Target, ubiquitin-conjugating enzyme E2-17 kDa isoform X3: MSTPARRRLMRDFKRLQEDPPTGVSGAPTDNNIMIWNAVIFGPHDTPFEDGTFKLTIEFTEEYPNKPPTVRFVSKMFHPNVYADGGICLDILQNRWSPTYDVSAILTSIQHLIYRSSITSLIIIIP

Starting design, a 66-residue minibinder: GDEELEQIFEDRFAEMGKIKKEYKREMREAAERGGSNEAKMRIYRKFAKKAEDAFRRFRAAVLANQ

Co-folded model of the target and the binder:
């Protein structure tokens, strides 16, 4: 029998497929709905439009009351900076709301990537 | 509804488990035969297509769920 968090994540995935935000893709891993892979593509008409930003998202049974943990996976470009390369977003910490779903999380990270500072961090972190 | 959506996810995880098990077996057998890089790449492409087709069916089932 699935838990409330797992059922919410199934609905989040359905909503993501029904109305996908431009430039993001995400799905649960093949064997664990509590762990997701996601991709955010670089924004159009920028030097980063060909960039691909790979993420993992780990949920707990307290989702959506508590936010998930999001990590960048782009290790092949920045092998020596990984320890400092975690992402800190206010909506994933003190400004989290249970009304946010996976689509909102991905959209917020995409918006952060549009800022030059996060793009530079991803390029440095492999 | 939610019950059908849960079944769709369960079917997805079971199918992917089967695909992964078969992939690992064929890759192991190829390695035991001293298989060429070409033979291993053919196995990879075969199972990449199976995984892609499985995902498309899964996504279609999710979208059809009311």
């Amino acid at each position: 029998m699935s838990t409330p968090a797992r059922r919410r994540l199934m609905r989040d995935f359905k909503r993501l497929q029904e109305d996908p935000p431009t430039g993001v893709s995400g799905a649960p891993t093949d064997n664990n709905i509590m762990i997701w892979n996601a991709v955010i593509f670089g924004p159009h008409d920028t030097p980063f439009e060909d960039g691909t930003f790979k993420l993992t998202i780990e949920f707990t049974e307290e989702y959506p009351n508590k936010p998930p943990t999001v990590r960048f996976v782009s290790k092949m470009f920045h092998p020596n900076v990984y320890a400092d390369g975690g992402i800190c977003l206010d909506i994933l910490q003190n400004r989290w709301s249970p009304t946010y779903d996976v689509s909102a999380i991905l959209t917020s990270i995409q918006h952060l990537i549009y800022r030059s500072s996060i793009t530079s961090l991803i390029i440095i972190i492999p | 509804g939610d019950e059908e959506l849960e079944q769709i996810f369960e079917d997805r995880f079971a199918e992917m488990g089967k695909i992964k098990k078969e992939y690992k077996r064929e890759m192991r057998e190829a390695a035991e035969r001293g298989g060429s890089n070409e033979a291993k790449m053919r196995i990879y492409r075969k199972f990449a297509k199976k995984a892609e087709d499985a995902f498309r069916r899964f996504r279609a089932a999710v979208l059809a769920n009311q």

The site combines a target helix, carrying M10, R11, F13, K14, Q17 and E18, with nearby strand and loop residues. Target M10, F13 and I33 form a hydrophobic patch with polar and charged neighbours, and the binder meets it with two helices. Both chains have a phenylalanine at position 13.

All structures and binding outcomes here are computed, and none has been measured. Each candidate makes changes to the parent, the best binder so far, which is initially the starting design.

## Candidate 1

Q: With E6D and F9L, is the binder predicted to become less sticky toward the target?

A: Yes, far less sticky. In the parent's first helix, E6 hydrogen-bonds to target S2 and touches M10, while binder F9 rests on the hydrophobic patch. The candidate has no reliable pose; shorter reach at 6 or loss of the ring at 9 could be responsible.

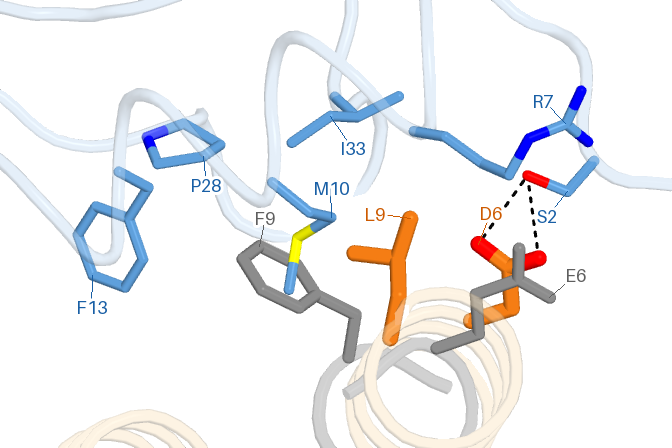
F9L and E6D near target S2, M10, F13 and I33, with old side chains gray, new ones orange and target residues blue. These views use one predicted model apiece and draw its polar contacts as dashes; the description keeps to bonds found in a majority of the models.

## Candidate 2

Q: Where does the E6Y, F55P candidate land relative to the parent?

A: Far below it in predicted binding, with its placement uncertain. Tyrosine puts a bulky ring beside target S2. Proline removes the binder F55 ring that touches target F13 and may also distort the second helix.

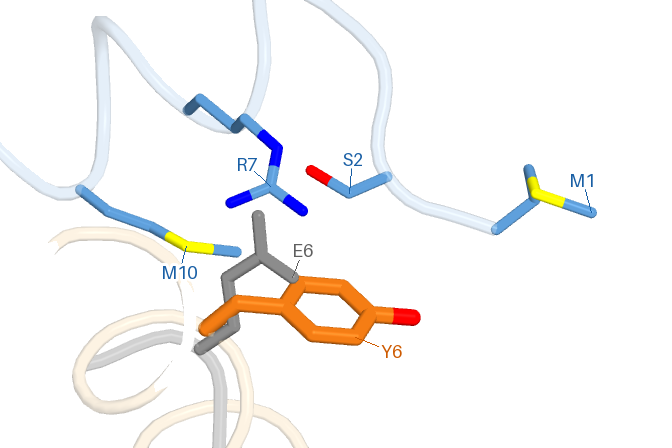
E6Y beside target M1, S2, R7 and M10.

## Candidate 3

Q: Is the modelled effect of E6D with F58V on affinity enhancing, neutral or detrimental?

A: Strongly detrimental. Binder F58, in the second helix, leans against target F13. Valine may be too short to do so, as may aspartate to reach target S2, but no dependable pose shows either.

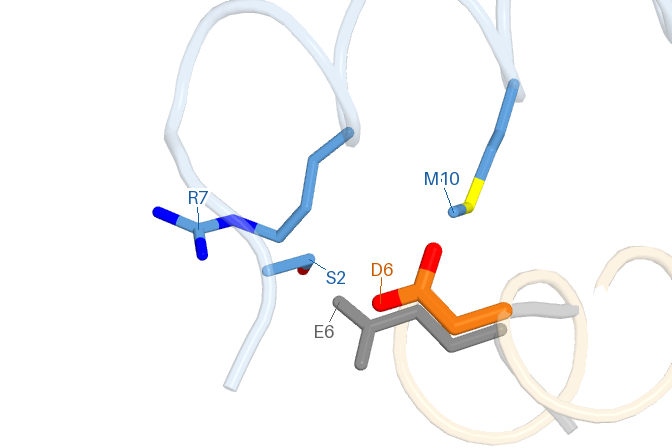
E6D overlaid on the parent's pose, near target S2, R7 and M10.

## Candidate 4

Q: Do F9I and F58W bring about stronger predicted binding than the parent's?

A: No, it weakens greatly, and the docking is uncertain. Both original rings touch target F13. Isoleucine and tryptophan remain hydrophobic, which suggests that shape also matters here.

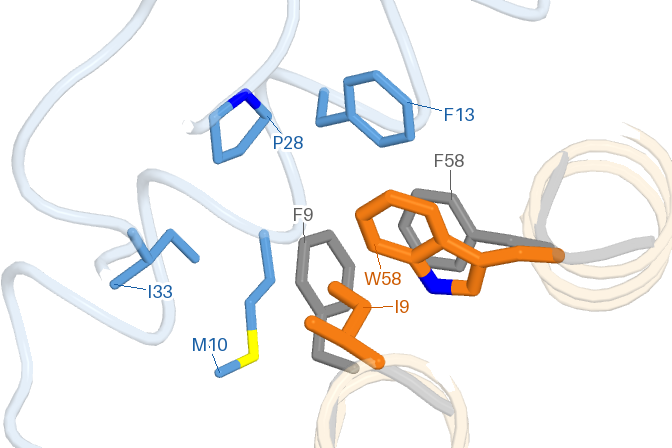
F9I and F58W on the parent's pose, with target M10, F13 and I33.

## Candidate 5

Q: With D2N and F9R, is the binder expected to become less sticky?

A: Yes, much less, and no clear pose emerges. Asparagine lacks the charge behind binder D2's salt bridge to target R11. Arginine brings charge to the hydrophobic patch, where burying it is probably costly.

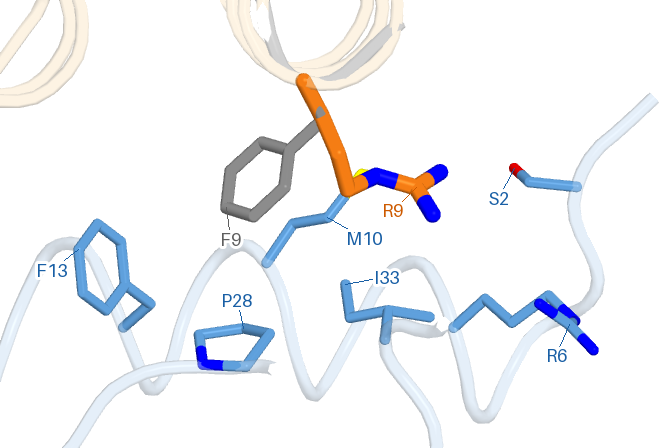
F9R on the parent's pose, near target R6, M10, F13 and I33.

## Candidate 6

Q: Where do L5E and M16N place the binder relative to the parent?

A: Far below it in modelled affinity. Binder L5 lies against target M10 and R11, whereas glutamate keeps only M10. Binder N16 retains contact with target D30 and adds a hydrogen bond to its backbone. Elsewhere, binder D2 loses its salt bridge to target R11, and binder N65 loses a hydrogen bond to target K14. These losses appear to outweigh the gain.

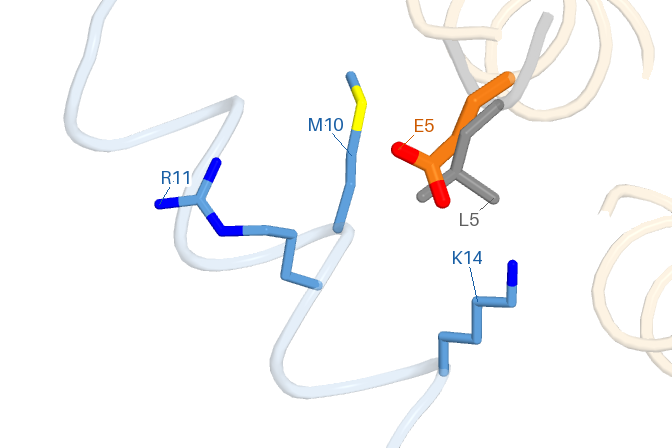
L5E beside target M10, R11 and K14.

## Candidate 7

Q: Are F58I and N65A together enhancing, neutral or detrimental to predicted affinity?

A: Highly detrimental. Isoleucine replaces a ring contacting target F13, and alanine cannot make the side-chain hydrogen bond from binder loop residue N65 to target K14. Either loss could matter, though the new contacts are unresolved.

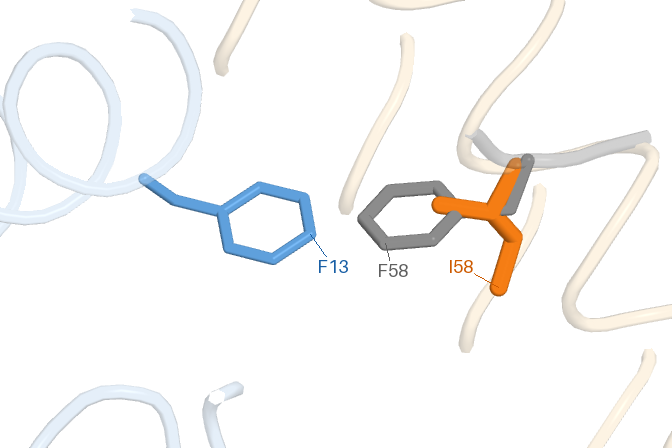
F58I on the parent's pose, beside target F13.

## Candidate 8

Q: Do D2N and F9N strengthen computed binding?

A: No, it weakens sharply, with no trustworthy pose. The charge paired with target R11 disappears, and a small polar amide is probably a poor cover for target M10, F13 and I33.

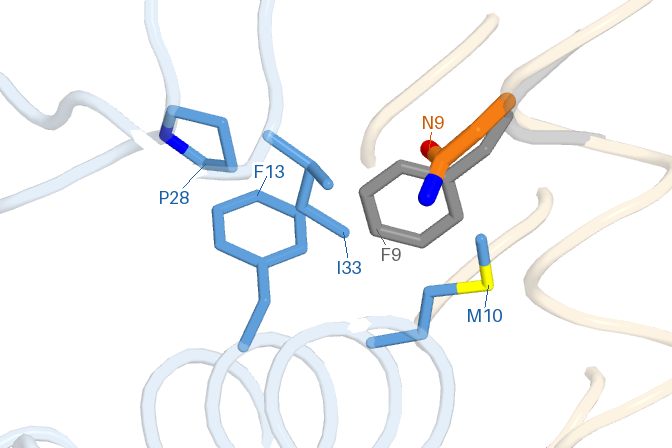
F9N on the parent's pose, with target M10, F13, P28 and I33.

## Candidate 9

Q: With E3D and A51S, is the binder predicted to become less sticky?

A: No, stickier, and this candidate becomes the parent. Neither position 3, in the first helix, nor 51, in the second, touches the target consistently before or after. The contacts therefore do not explain the gain.

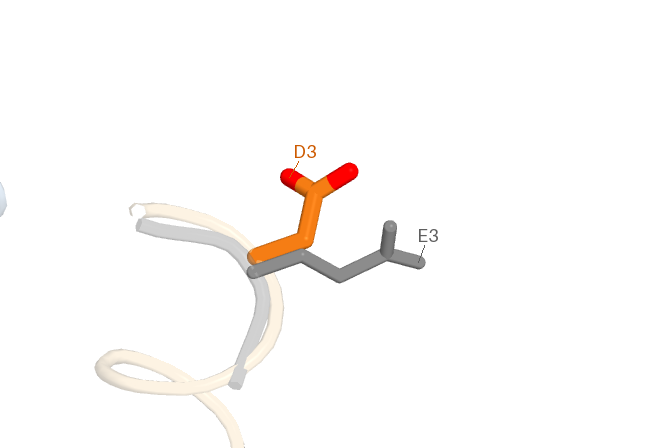
E3D, with no target residue near enough to draw.

## Candidate 10

Q: Where does the D2E, F9M candidate land relative to the new parent?

A: Far below it in predicted binding, without a settled pose. Glutamate keeps the charge facing target R11 but lengthens the side chain. Methionine is hydrophobic but flexible, and may cover the patch less well than a flat ring.

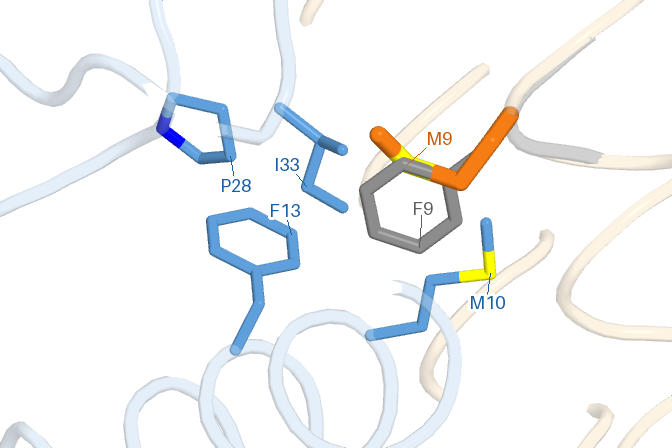
F9M on the parent's pose, near target M10, F13 and I33.

## Candidate 11

Q: Is the computed effect of M16L with F58Y on affinity enhancing, neutral or detrimental?

A: Strongly detrimental. Leucine introduces branching where binder M16 meets target D30, and tyrosine adds a hydroxyl to a ring touching target F13. Either might fit badly, but the binder cannot be placed reliably.

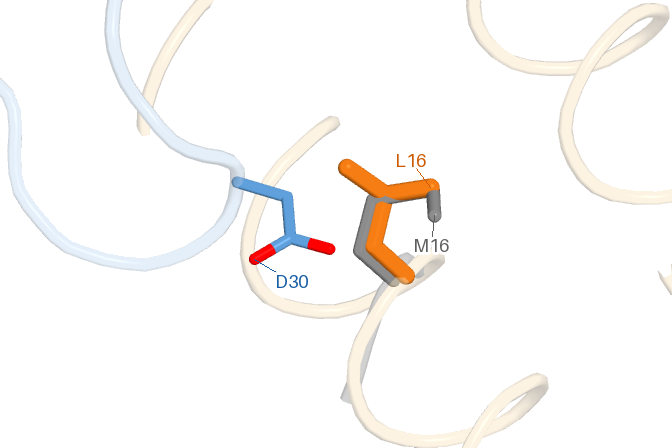
M16L on the parent's pose, beside target D30.

## Candidate 12

Q: Do M16A and E38K bring about stronger predicted binding?

A: Yes, and both are carried forward. Binder A16 still touches target D30, and binder F55 gains contact with target A27. Position 38, in the second helix, has no lasting target contact with either side chain. The smaller alanine may let the binder settle differently, though the charge reversal could also contribute.

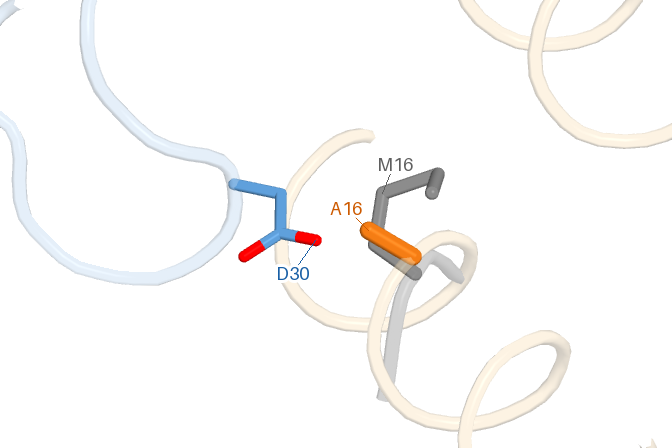
M16A beside target D30.

## Candidate 13

Q: With E6Q and F9S, is the binder expected to become less sticky?

A: Yes, far less, and its position is uncertain. The parent's E6 hydrogen-bonds to both the backbone and side chain of target S2. Glutamine could still hydrogen-bond but lacks the charge, while serine probably leaves much of the hydrophobic patch uncovered.

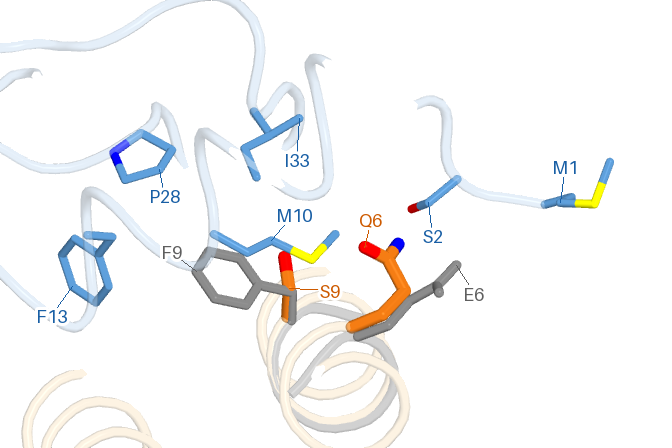
E6Q and F9S on the parent's pose, near target S2, M10, F13 and I33.

## Candidate 14

Q: Where do D2E and L5A place the binder relative to the parent?

A: Far below it in modelled affinity, with no convincing pose. Both original residues engage target R11. A longer acid may misalign the salt bridge, and alanine offers less surface than leucine to target M10 and R11.

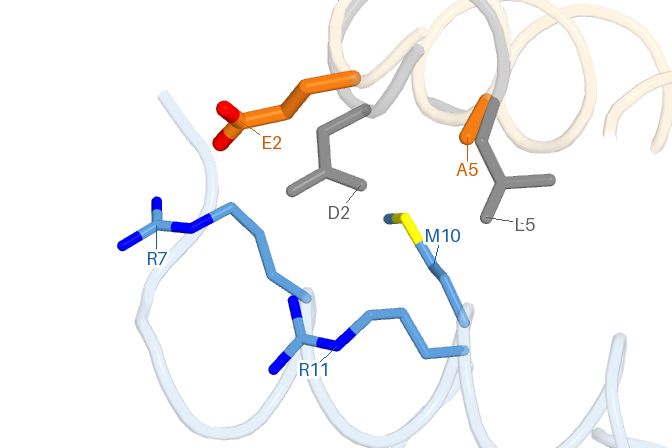
L5A and D2E on the parent's pose, near target R7, M10 and R11.

## Candidate 15

Q: Are F58L and R59S together enhancing, neutral or detrimental to predicted affinity?

A: Highly detrimental. Binder L58 still touches target F13, and binder S59 keeps a hydrogen bond to target Q17 but loses arginine's packing against it. Binder R12 gains a salt bridge to target D30, which apparently cannot compensate for the two smaller side chains.

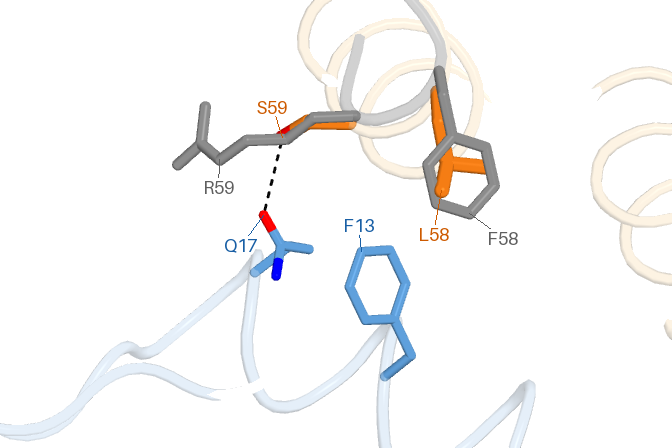
R59S and F58L with target F13 and Q17.

## Candidate 16

Q: Do R12H and A16M strengthen computed binding?

A: No, it weakens greatly. Binder R12 only grazes target D30 in this parent, and histidine makes no consistent contact. Methionine touches target D30 as alanine does. Restoring its bulk may undo the earlier gain, but R12H cannot be ruled out.

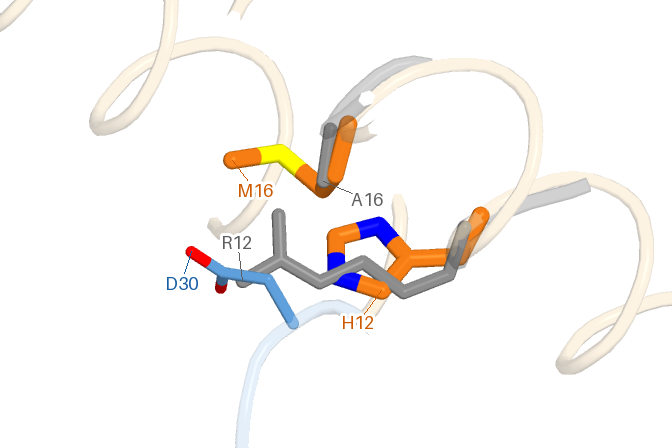
A16M and R12H beside target D30.

## Candidate 17

Q: With F13R and F55Y, is the binder predicted to become less sticky?

A: Yes, though the drop is smaller than the other losses. Binder F13, in the first helix, lies against target loop residues D30, N31 and I33; arginine merely brushes the first two, despite D30's opposite charge. Binder Y55 keeps target F13 but loses A27. Reduced packing at either spot could explain the decline.

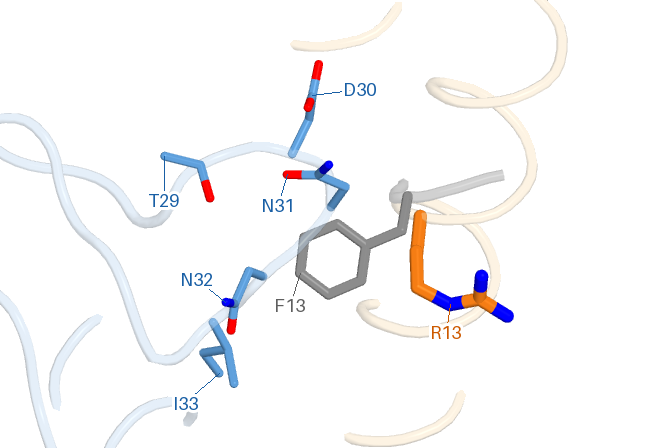
Binder F13R beside target T29, D30, N31, N32 and I33.

## Candidate 18

Q: Where does the F58K, V62R candidate land relative to the parent?

A: Far below it in predicted binding, with no reliable pose. Binder F58 and V62 both touch target F13, and V62 also meets target K14. Two positive charges probably disrupt that hydrophobic packing and may repel K14.

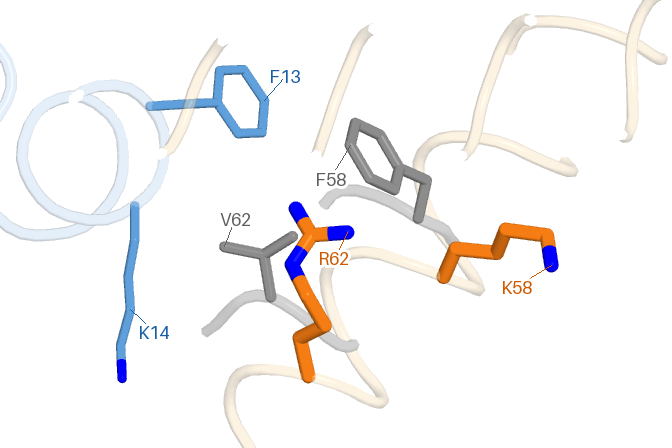
V62R and F58K on the parent's pose, with target F13 and K14.

## What the target wants

Candidate 12 is the best design. It carries E3D, M16A, E38K and A51S, and is predicted to bind far better than the start, with a confidently modelled interface.

Final sequence: GDDELEQIFEDRFAEAGKIKKEYKREMREAAERGGSNKAKMRIYRKFAKKSEDAFRRFRAAVLANQ

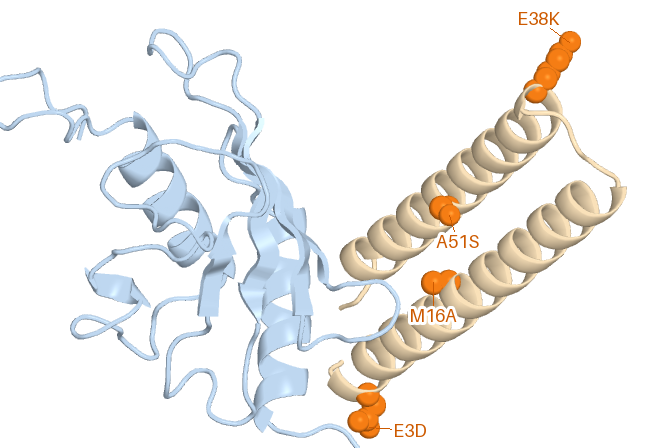
The final complex, with the target pale blue, the binder pale orange and side chains that differ from the start as orange spheres.

Because changes come in pairs, preferences at single positions are inferences. The predictions favor phenylalanines at binder 9 and 58 against the hydrophobic patch, supported by binder L5, F13, F55 and V62. Around them, they favor keeping binder D2 opposite target R11, and hydrogen bonds from binder E6, R59 and N65 to target S2, Q17 and K14, respectively. A small alanine at binder 16 appears to suit target D30.

They disfavor putting charge into the hydrophobic contacts, proline into the second helix, or shorter side chains at binder 5, 6 and 59. Above all, they favor leaving binder F9 and F58 intact: every candidate replacing either fares far worse, even when the replacement is hydrophobic.